Student: The target is the translation initiation factor 3 C-terminal domain-containing protein from Pentapetalae: MDLKELKMGYNIDVHDYSVRLKAAQKFLKDGDKVKVIVNLKGRENEFRAKAVELLKQFQIDVGELATLEGKNFKDRNMFIVLVPNKILLQKAQDQPKEND

The starting antibody Fv, with heavy (HC) and light (LC) chains each numbered sequentially, is: VH: EVQLVESGGGLMRPGGSLKLSCAASGFTISNYWMSWVRQTPEKRLEWVAYIGLGDDNKYYADTEKGRFTISRDNAKNTLYLQLSSLKIEDTAMYYCVRLGTIVKPTYYWGQGTSVTVSS VL: DIKMTQSPSSMYASLGERVTFTCKASQDIVNWVSWFQQRPGKSPKTLIYRASNLADGVPSRFSGSGSGQDYSLTISSLEYEDMGVYFCLQDVLEPETFGGGTKLELK

Predicted structure:
Amino acid sequence: MDLKELKMGYNIDVHDYSVRLKAAQKFLKDGDKVKVIVNLKGRENEFRAKAVELLKQFQIDVGELATLEGKNFKDRNMFIVLVPNKILLQKAQDQPKEND
Amino acid sequence: EVQLVESGGGLMRPGGSLKLSCAASGFTISNYWMSWVRQTPEKRLEWVAYIGLGDDNKYYADTEKGRFTISRDNAKNTLYLQLSSLKIEDTAMYYCVRLGTIVKPTYYWGQGTSVTVSS
Amino acid sequence: DIKMTQSPSSMYASLGERVTFTCKASQDIVNWVSWFQQRPGKSPKTLIYRASNLADGVPSRFSGSGSGQDYSLTISSLEYEDMGVYFCLQDVLEPETFGGGTKLELK
Repeated sequence: MDLKELKMGYNIDVHDYSVRLKAAQKFLKDGDKVKVIVNLKGRENEFRAKAVELLKQFQIDVGELATLEGKNFKDRNMFIVLVPNKILLQKAQDQPKEND
Repeated sequence: EVQLVESGGGLMRPGGSLKLSCAASGFTISNYWMSWVRQTPEKRLEWVAYIGLGDDNKYYADTEKGRFTISRDNAKNTLYLQLSSLKIEDTAMYYCVRLGTIVKPTYYWGQGTSVTVSS
Repeated sequence: DIKMTQSPSSMYASLGERVTFTCKASQDIVNWVSWFQQRPGKSPKTLIYRASNLADGVPSRFSGSGSGQDYSLTISSLEYEDMGVYFCLQDVLEPETFGGGTKLELK
């Protein structure tokens, strides 16, 4: 289990966000931890709530692939640490699929 | 079913120490963020501490800094709160809480254990 | 710290009335608001998460709304079992903070 880092600005555009989301999903499926970082510089500190929303939205979009191991929303180097959801991954491996 | 059962509360004098316990059942405590929330006699709710999935993921309210320690024993499926240097204003009902997640956003609360600090 | 202000501290309503609780944050909390109900002698129970989403097992007469700094919880038709204290909570910035609560009493 490795720690992969993904960095974003609080004002990241949709395409760059999507690239990072896809990378996180791949790393999590591979069994790696993912640290998602938003660094607030100087005057950007006033956008702290928006940076937290970005990190929370990233958690929503990753969904059940991960659980939240830790976070830091107080410092300028804001982050979440996501770990593979072993319960869901184990459930997906063990459960037979329903027929359509 | 998710159950949280707190114990260890009591009547204490200022400066005393007390360890609260929360026995969890129906889920594995190491898979969830856990918290202690207290309700004062005035019925106000205040978070006290929470613990994430890793040992380094402990967070405390500023008013409790240095006096309280949150911990858990995964083998016993039990959450703890060590209260030290108790003050009269620490008088409250202490709830064990399993925090909601992004995908399971419901908080689960125990029934609480009462701590009274008086001289 | 983000202050969550709930007013009034108590209100009276009749069965079948529409009841609205309000919660004002001291800054934009980007819909990261949960609402809790505490019935007399019981521990709190989640009603609403992320401003407007109904928690599992909560009756559909409850709804949440709002944005920015201003959020509301509504009971469309009050029932006897709805008596208690209602709290809001923000969890966008640390420390997470509760409102002071609004007590709902039957006329």

Tutor: All structures and binding outcomes here come from predicted complexes and their scored interfaces, not from measurements.

Student: What happens with HC W33V in CDR-H1 and LC E94Q in CDR-L3?

Tutor: By the score, this variant is far inferior to the starting design, our reference. HC W33 lies against target residues L68 through K71 and hydrogen bonds to the L68 backbone, while LC E94 forms a salt bridge with target K71. Valine is much smaller and glutamine is uncharged, so either loss could matter, but the variant has no reliable pose to inspect.

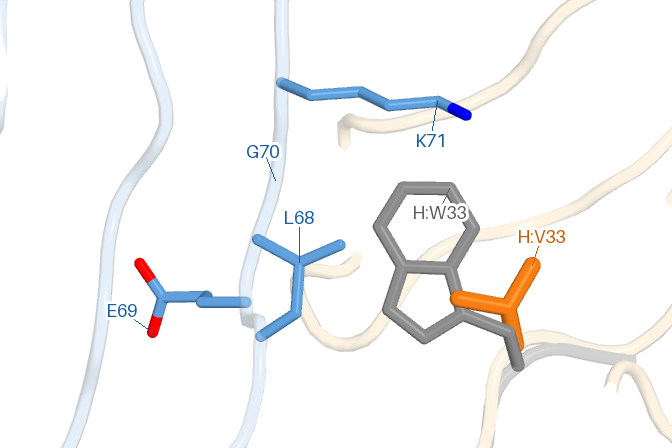
HC W33V is overlaid on the reference pose, with the old side chain gray, the new one orange and target L68 through K71 blue. Each close-up shows one of several predicted models, with close polar atoms joined by dashes; the text counts only contacts that most of the models share.

Student: What about LC W32Q in CDR-L1 with LC R50Y in CDR-L2?

Tutor: That pair is also far inferior by the score. In the reference, LC W32 rests against target E53, K56 and I60 and hydrogen bonds to E53, while LC R50 only grazes I60. The variant cannot be placed confidently. Losing a broad ring against the target helix is a plausible cause, though neither swap is isolated.

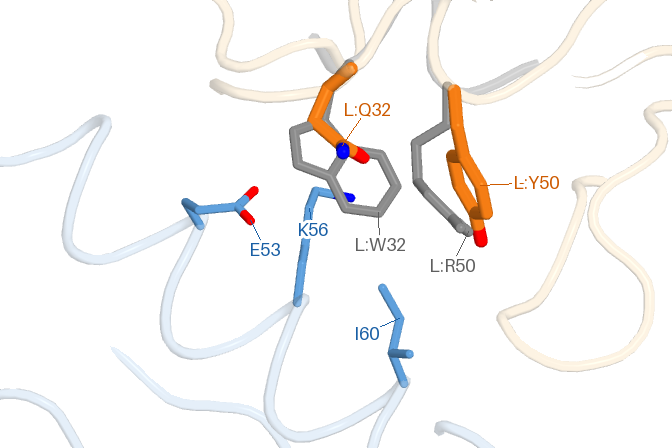
LC W32Q and LC R50Y are overlaid on the reference pose beside target E53, K56 and I60.

Student: How do HC I102V in CDR-H3 and LC V30Y in CDR-L1 fare?

Tutor: The variant is superior by the score and becomes the reference. LC V30 meets only target E53, whereas tyrosine also covers A49 and K50, suggesting that its ring fills spare room along the helix. HC V102 keeps target Q59 and I60 and adds K56. Elsewhere, HC Y50 gains a hydrogen bond to target K71. Either swap, or both, may contribute.

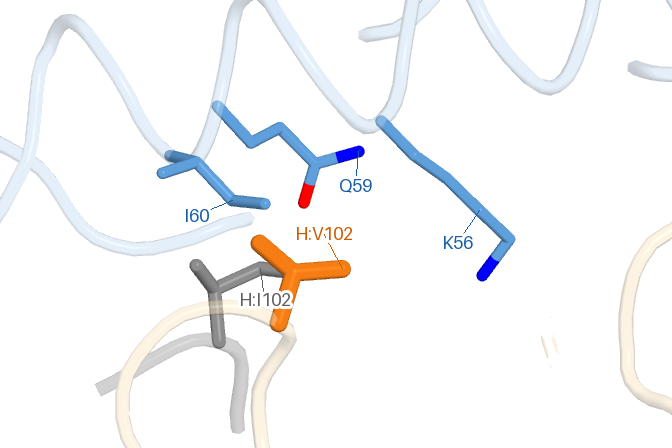
HC I102V is shown with target K56, Q59 and I60.

Student: And HC W33Y with LC L93R in CDR-L3?

Tutor: The score rates it far inferior, and its pose is uncertain. Tyrosine is aromatic but may not reproduce the tryptophan's fit or its bond to the target L68 backbone. LC L93 sits against target R48 and A49, so arginine there could bring two positive charges together.

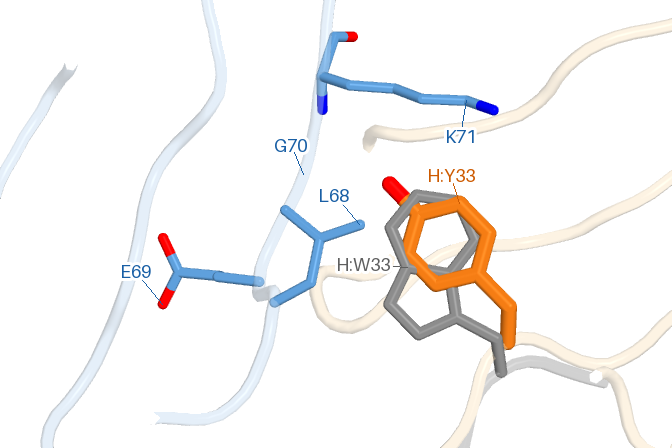
HC W33Y is overlaid on the reference pose near target L68 through K71.

Student: What do HC L53V in CDR-H2 and HC K104R in CDR-H3 do?

Tutor: They make the design inferior by the score. HC L53 nestles against target L68 and E69, with a hydrogen bond between its backbone and that of E69. The shorter valine hardly reaches either and loses the bond. HC R104 turns a faint contact with target E64 into a salt bridge, but that apparently does not compensate.

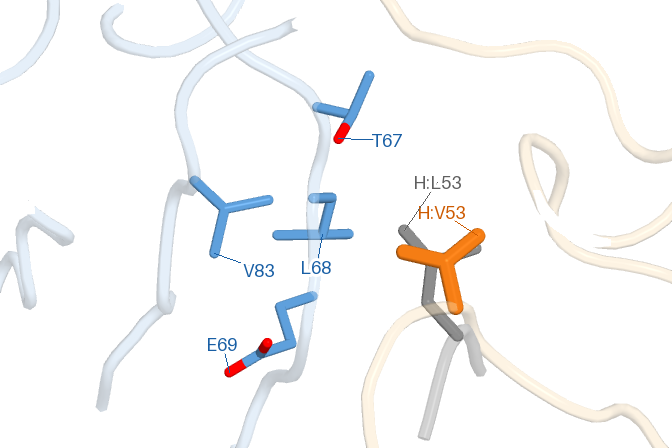
HC L53V appears beside target T67, L68, E69 and V83.

Student: Suppose the swaps are HC L53T and its neighbor HC G54V?

Tutor: The result is far inferior by the score. Threonine likewise gives up the backbone bond and close fit, although HC V54 now leans on target E69, which glycine only brushes. As in the previous variant, HC N57 trades its contact with target G70 for a bond to the E69 backbone. The loop seems to sit less well against this strand.

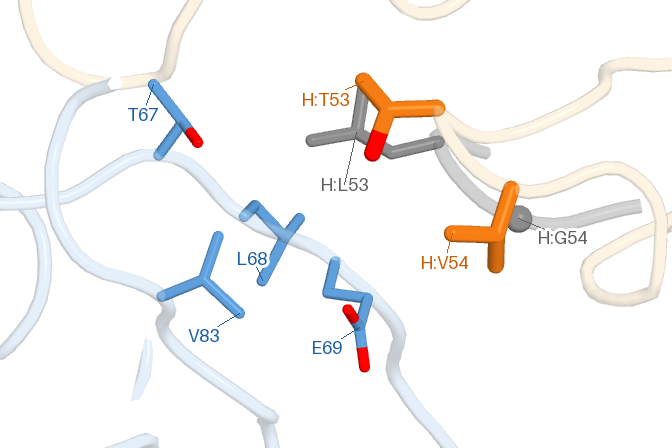
HC L53T and HC G54V are shown with target T67, L68, E69 and V83.

Student: What comes of HC L53K with LC E94F?

Tutor: By the score it is far inferior, and no dependable pose emerges. Lysine might seem suited to target E69, but it replaces a leucine that already fits there. Phenylalanine also removes a charge that pairs with target K71, so the blame cannot be divided.

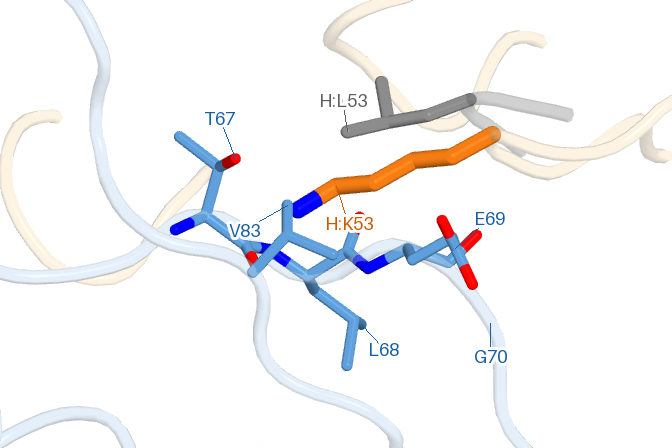
HC L53K is overlaid on the reference pose near target T67 through G70.

Student: How about HC G52Y in CDR-H2 with HC V102Y?

Tutor: This variant is far inferior by the score. HC G52 only skims target E69, while its replacement hydrogen bonds to K71. HC Y102 reaches target L68 but leaves I60. The pose shifts, separating HC Y50 from target K71 and HC W33 from target E69. The added bulk probably makes new contacts at the expense of the overall fit.

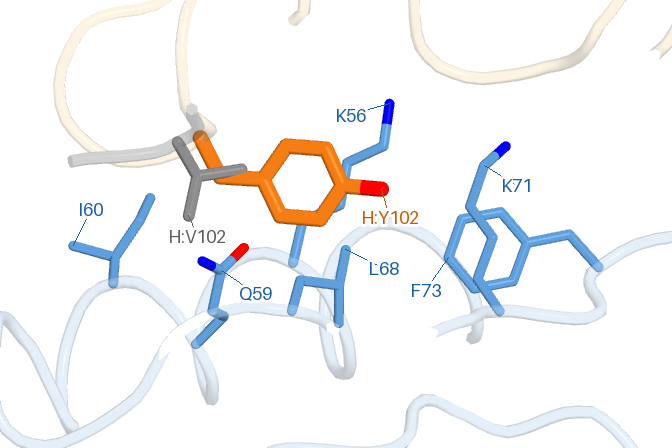
HC V102Y is shown among target K56, Q59, I60 and L68.

Student: And HC N57D in CDR-H2 with the reversal LC Y30V?

Tutor: Together they are far inferior by the score. Valine gives up target K50, and aspartate leaves target G70 to hover near E69, where like charges may repel. Hydrogen bonds from HC Y50 and HC Y59 to target K71 disappear, as does the backbone bond of HC L53, suggesting a wider disturbance of CDR-H2.

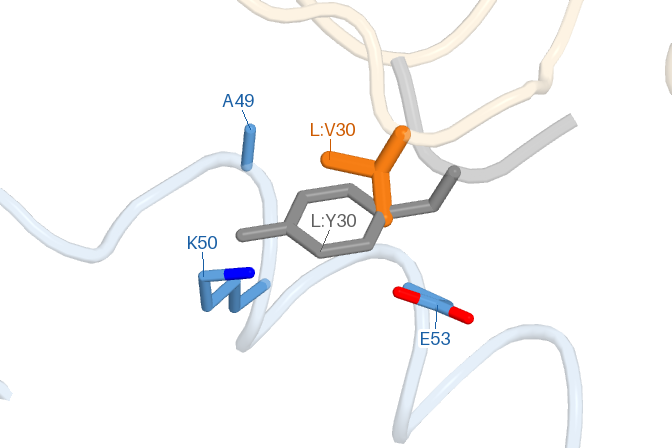
LC Y30V appears with target A49, K50 and E53.

Student: What about LC Y30I with LC E96W in CDR-L3?

Tutor: That one is inferior by the score. Isoleucine retains target E53 but loses A49 and K50, consistent with the tyrosine ring offering useful reach. Tryptophan replaces a salt bridge to target K71 with a glancing contact, which may also cost something.

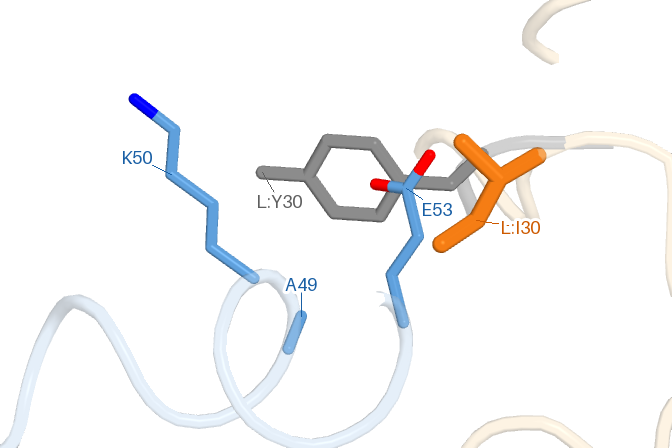
LC Y30I is shown beside target A49, K50 and E53.

Student: How do LC D91E and LC L93R, both in CDR-L3, turn out?

Tutor: They are far inferior by the score, with no trustworthy pose. LC D91 hydrogen bonds to target K56 through its backbone, so a longer side chain offers no obvious gain. Arginine again replaces the leucine beside target R48. Repulsion would fit both variants carrying LC L93R, but each includes another swap.

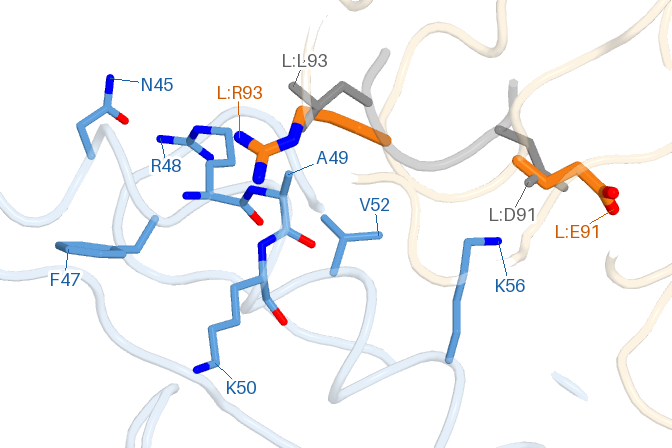
LC L93R and LC D91E are overlaid on the reference pose near target R48, A49, V52 and K56.

Student: What if HC G52S accompanies HC N57D?

Tutor: The score marks this variant as far inferior. The old residues touch target E69 lightly and G70 closely, but neither replacement keeps a steady contact. The pose moves, and HC W33 loses its bond to the target L68 backbone. This loop may need glycine's small size, asparagine's neutrality, or both.

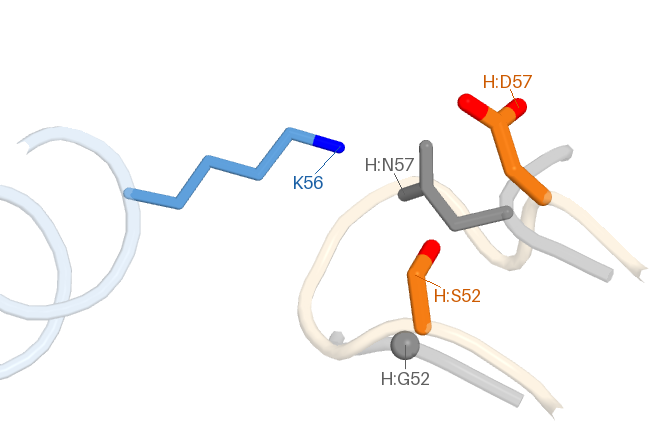
HC N57D and HC G52S are shown with target K56, with the earlier binder overlaid on the new pose.

Student: Where does HC L53H with LC Y30D land?

Tutor: It is far inferior by the score, and its placement is unreliable. Histidine may not match the leucine's fit against target L68 and E69. Aspartate removes the ring that covers target A49, K50 and E53, and could put a negative charge beside that glutamate. Either swap could be responsible.

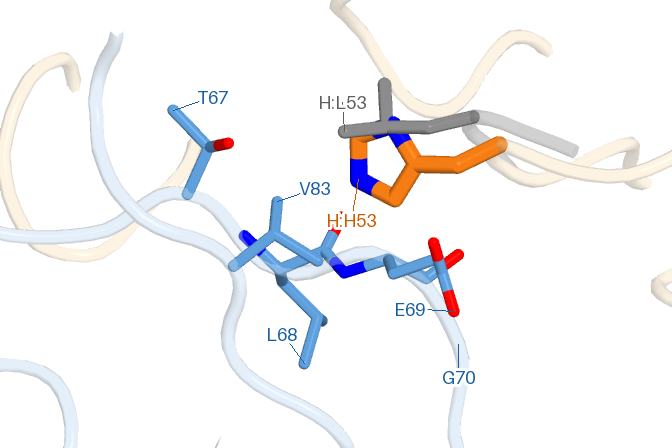
HC L53H is overlaid on the reference pose near target T67 through G70 and V83.

Student: What happens with HC Y50D in CDR-H2 and HC Y107R in CDR-H3?

Tutor: This pair is superior by the score, and both swaps enter the reference. The contacts do not explain why. HC Y50 touches and hydrogen bonds to target K71, whereas aspartate has no lasting contact, and HC position 107 has none before or after. Even the salt bridge from LC E96 to target K71 is lost.

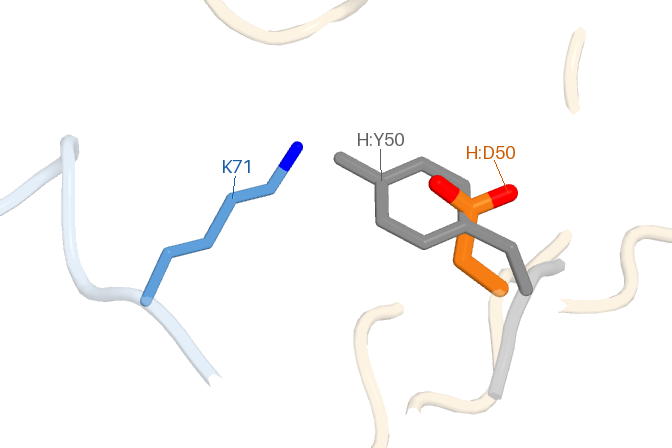
HC Y50D is shown with target K71.

Student: And HC K104E with LC V92I in CDR-L3?

Tutor: By the score the variant is superior, so it takes over as the reference. Isoleucine keeps the valine's contacts with target A49 and V52 and extends to E53, perhaps fitting the helix more fully. Elsewhere, HC V103 settles against target E64 while HC V102 leaves target K56. HC position 104 has no persistent contact either way, though its reversed charge could still contribute.

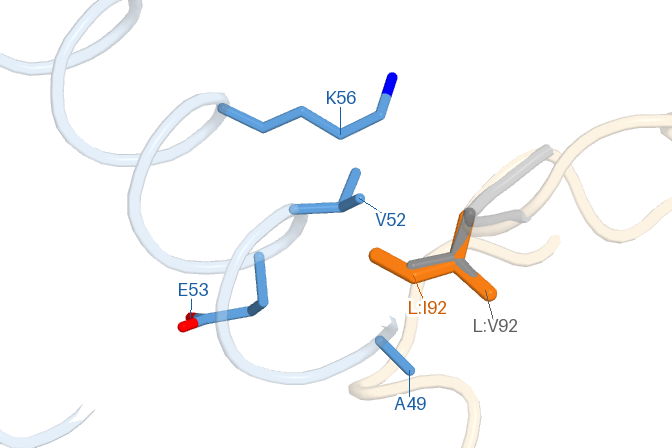
LC V92I appears with target A49, V52, E53 and K56.

Student: How does HC L53G fare alongside HC V103Y in CDR-H3?

Tutor: It comes out inferior by the score. Tyrosine adds a contact with target G63 and a hydrogen bond to the E64 backbone. Glycine, however, loses the leucine's close fit and its backbone bond to target E69, and HC D55 now sits near that like charge. Those losses seem to outweigh the gains.

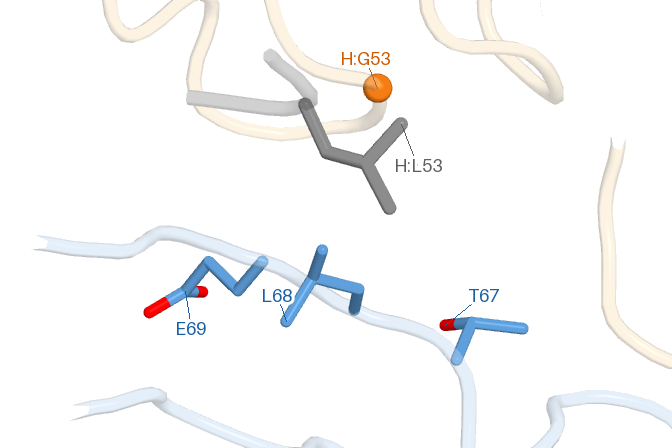
HC L53G is shown beside target T67, L68 and E69.

Student: What about HC V102E with LC I92V?

Tutor: The score rates that pair inferior. HC V102 touches target Q59, I60 and G63, but glutamate keeps only I60, a nonpolar partner poorly suited to a charge. LC V92 also gives up target E53. Both swaps reduce coverage of the target, and either could explain the result.

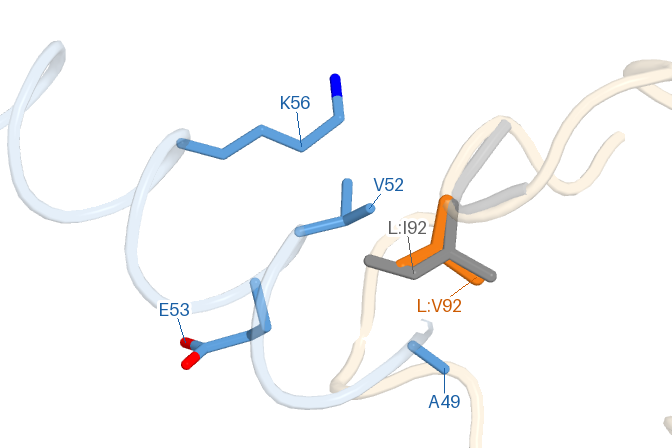
LC I92V appears with target A49, V52, E53 and K56.

Student: Which design is best overall?

Tutor: The last reference, far superior to the start by the score and with a confidently predicted interface. It carries HC Y50D, I102V, K104E and Y107R, plus LC V30Y and V92I: VH: EVQLVESGGGLMRPGGSLKLSCAASGFTISNYWMSWVRQTPEKRLEWVADIGLGDDNKYYADTEKGRFTISRDNAKNTLYLQLSSLKIEDTAMYYCVRLGTVVEPTRYWGQGTSVTVSS VL: DIKMTQSPSSMYASLGERVTFTCKASQDIYNWVSWFQQRPGKSPKTLIYRASNLADGVPSRFSGSGSGQDYSLTISSLEYEDMGVYFCLQDILEPETFGGGTKLELK

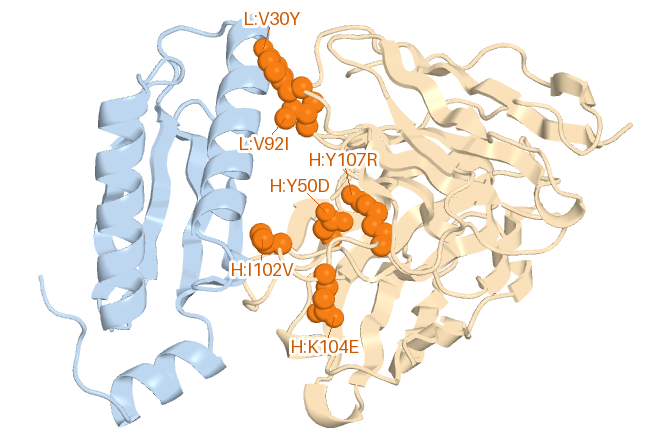
The final complex has the target pale blue and the binder pale orange, with side chains that differ from the start as orange spheres.

Student: What does this target want from a binder?

Tutor: Along the target strand from L68 to K71, the predictions favor the broad ring of HC W33, the nonpolar HC L53 and the aromatic HC Y59, each hydrogen bonding to the target backbone, with a small HC G52 and a neutral HC N57 nearby. Along the target helix, they favor rings at LC Y30 and W32, branched nonpolar side chains at LC I92 and L93, and a compact HC V102, with the LC D91 backbone bonding to target K56. At the edge, HC D62 pairs with target K74.

They disfavor replacing HC L53 or either interface tryptophan, adding bulk at HC 52 and 102, and placing like charges near target R48, E53 or E69. A new salt bridge or hydrogen bond does not guarantee a predicted gain. Since every variant pairs two swaps, each single-position preference remains an inference.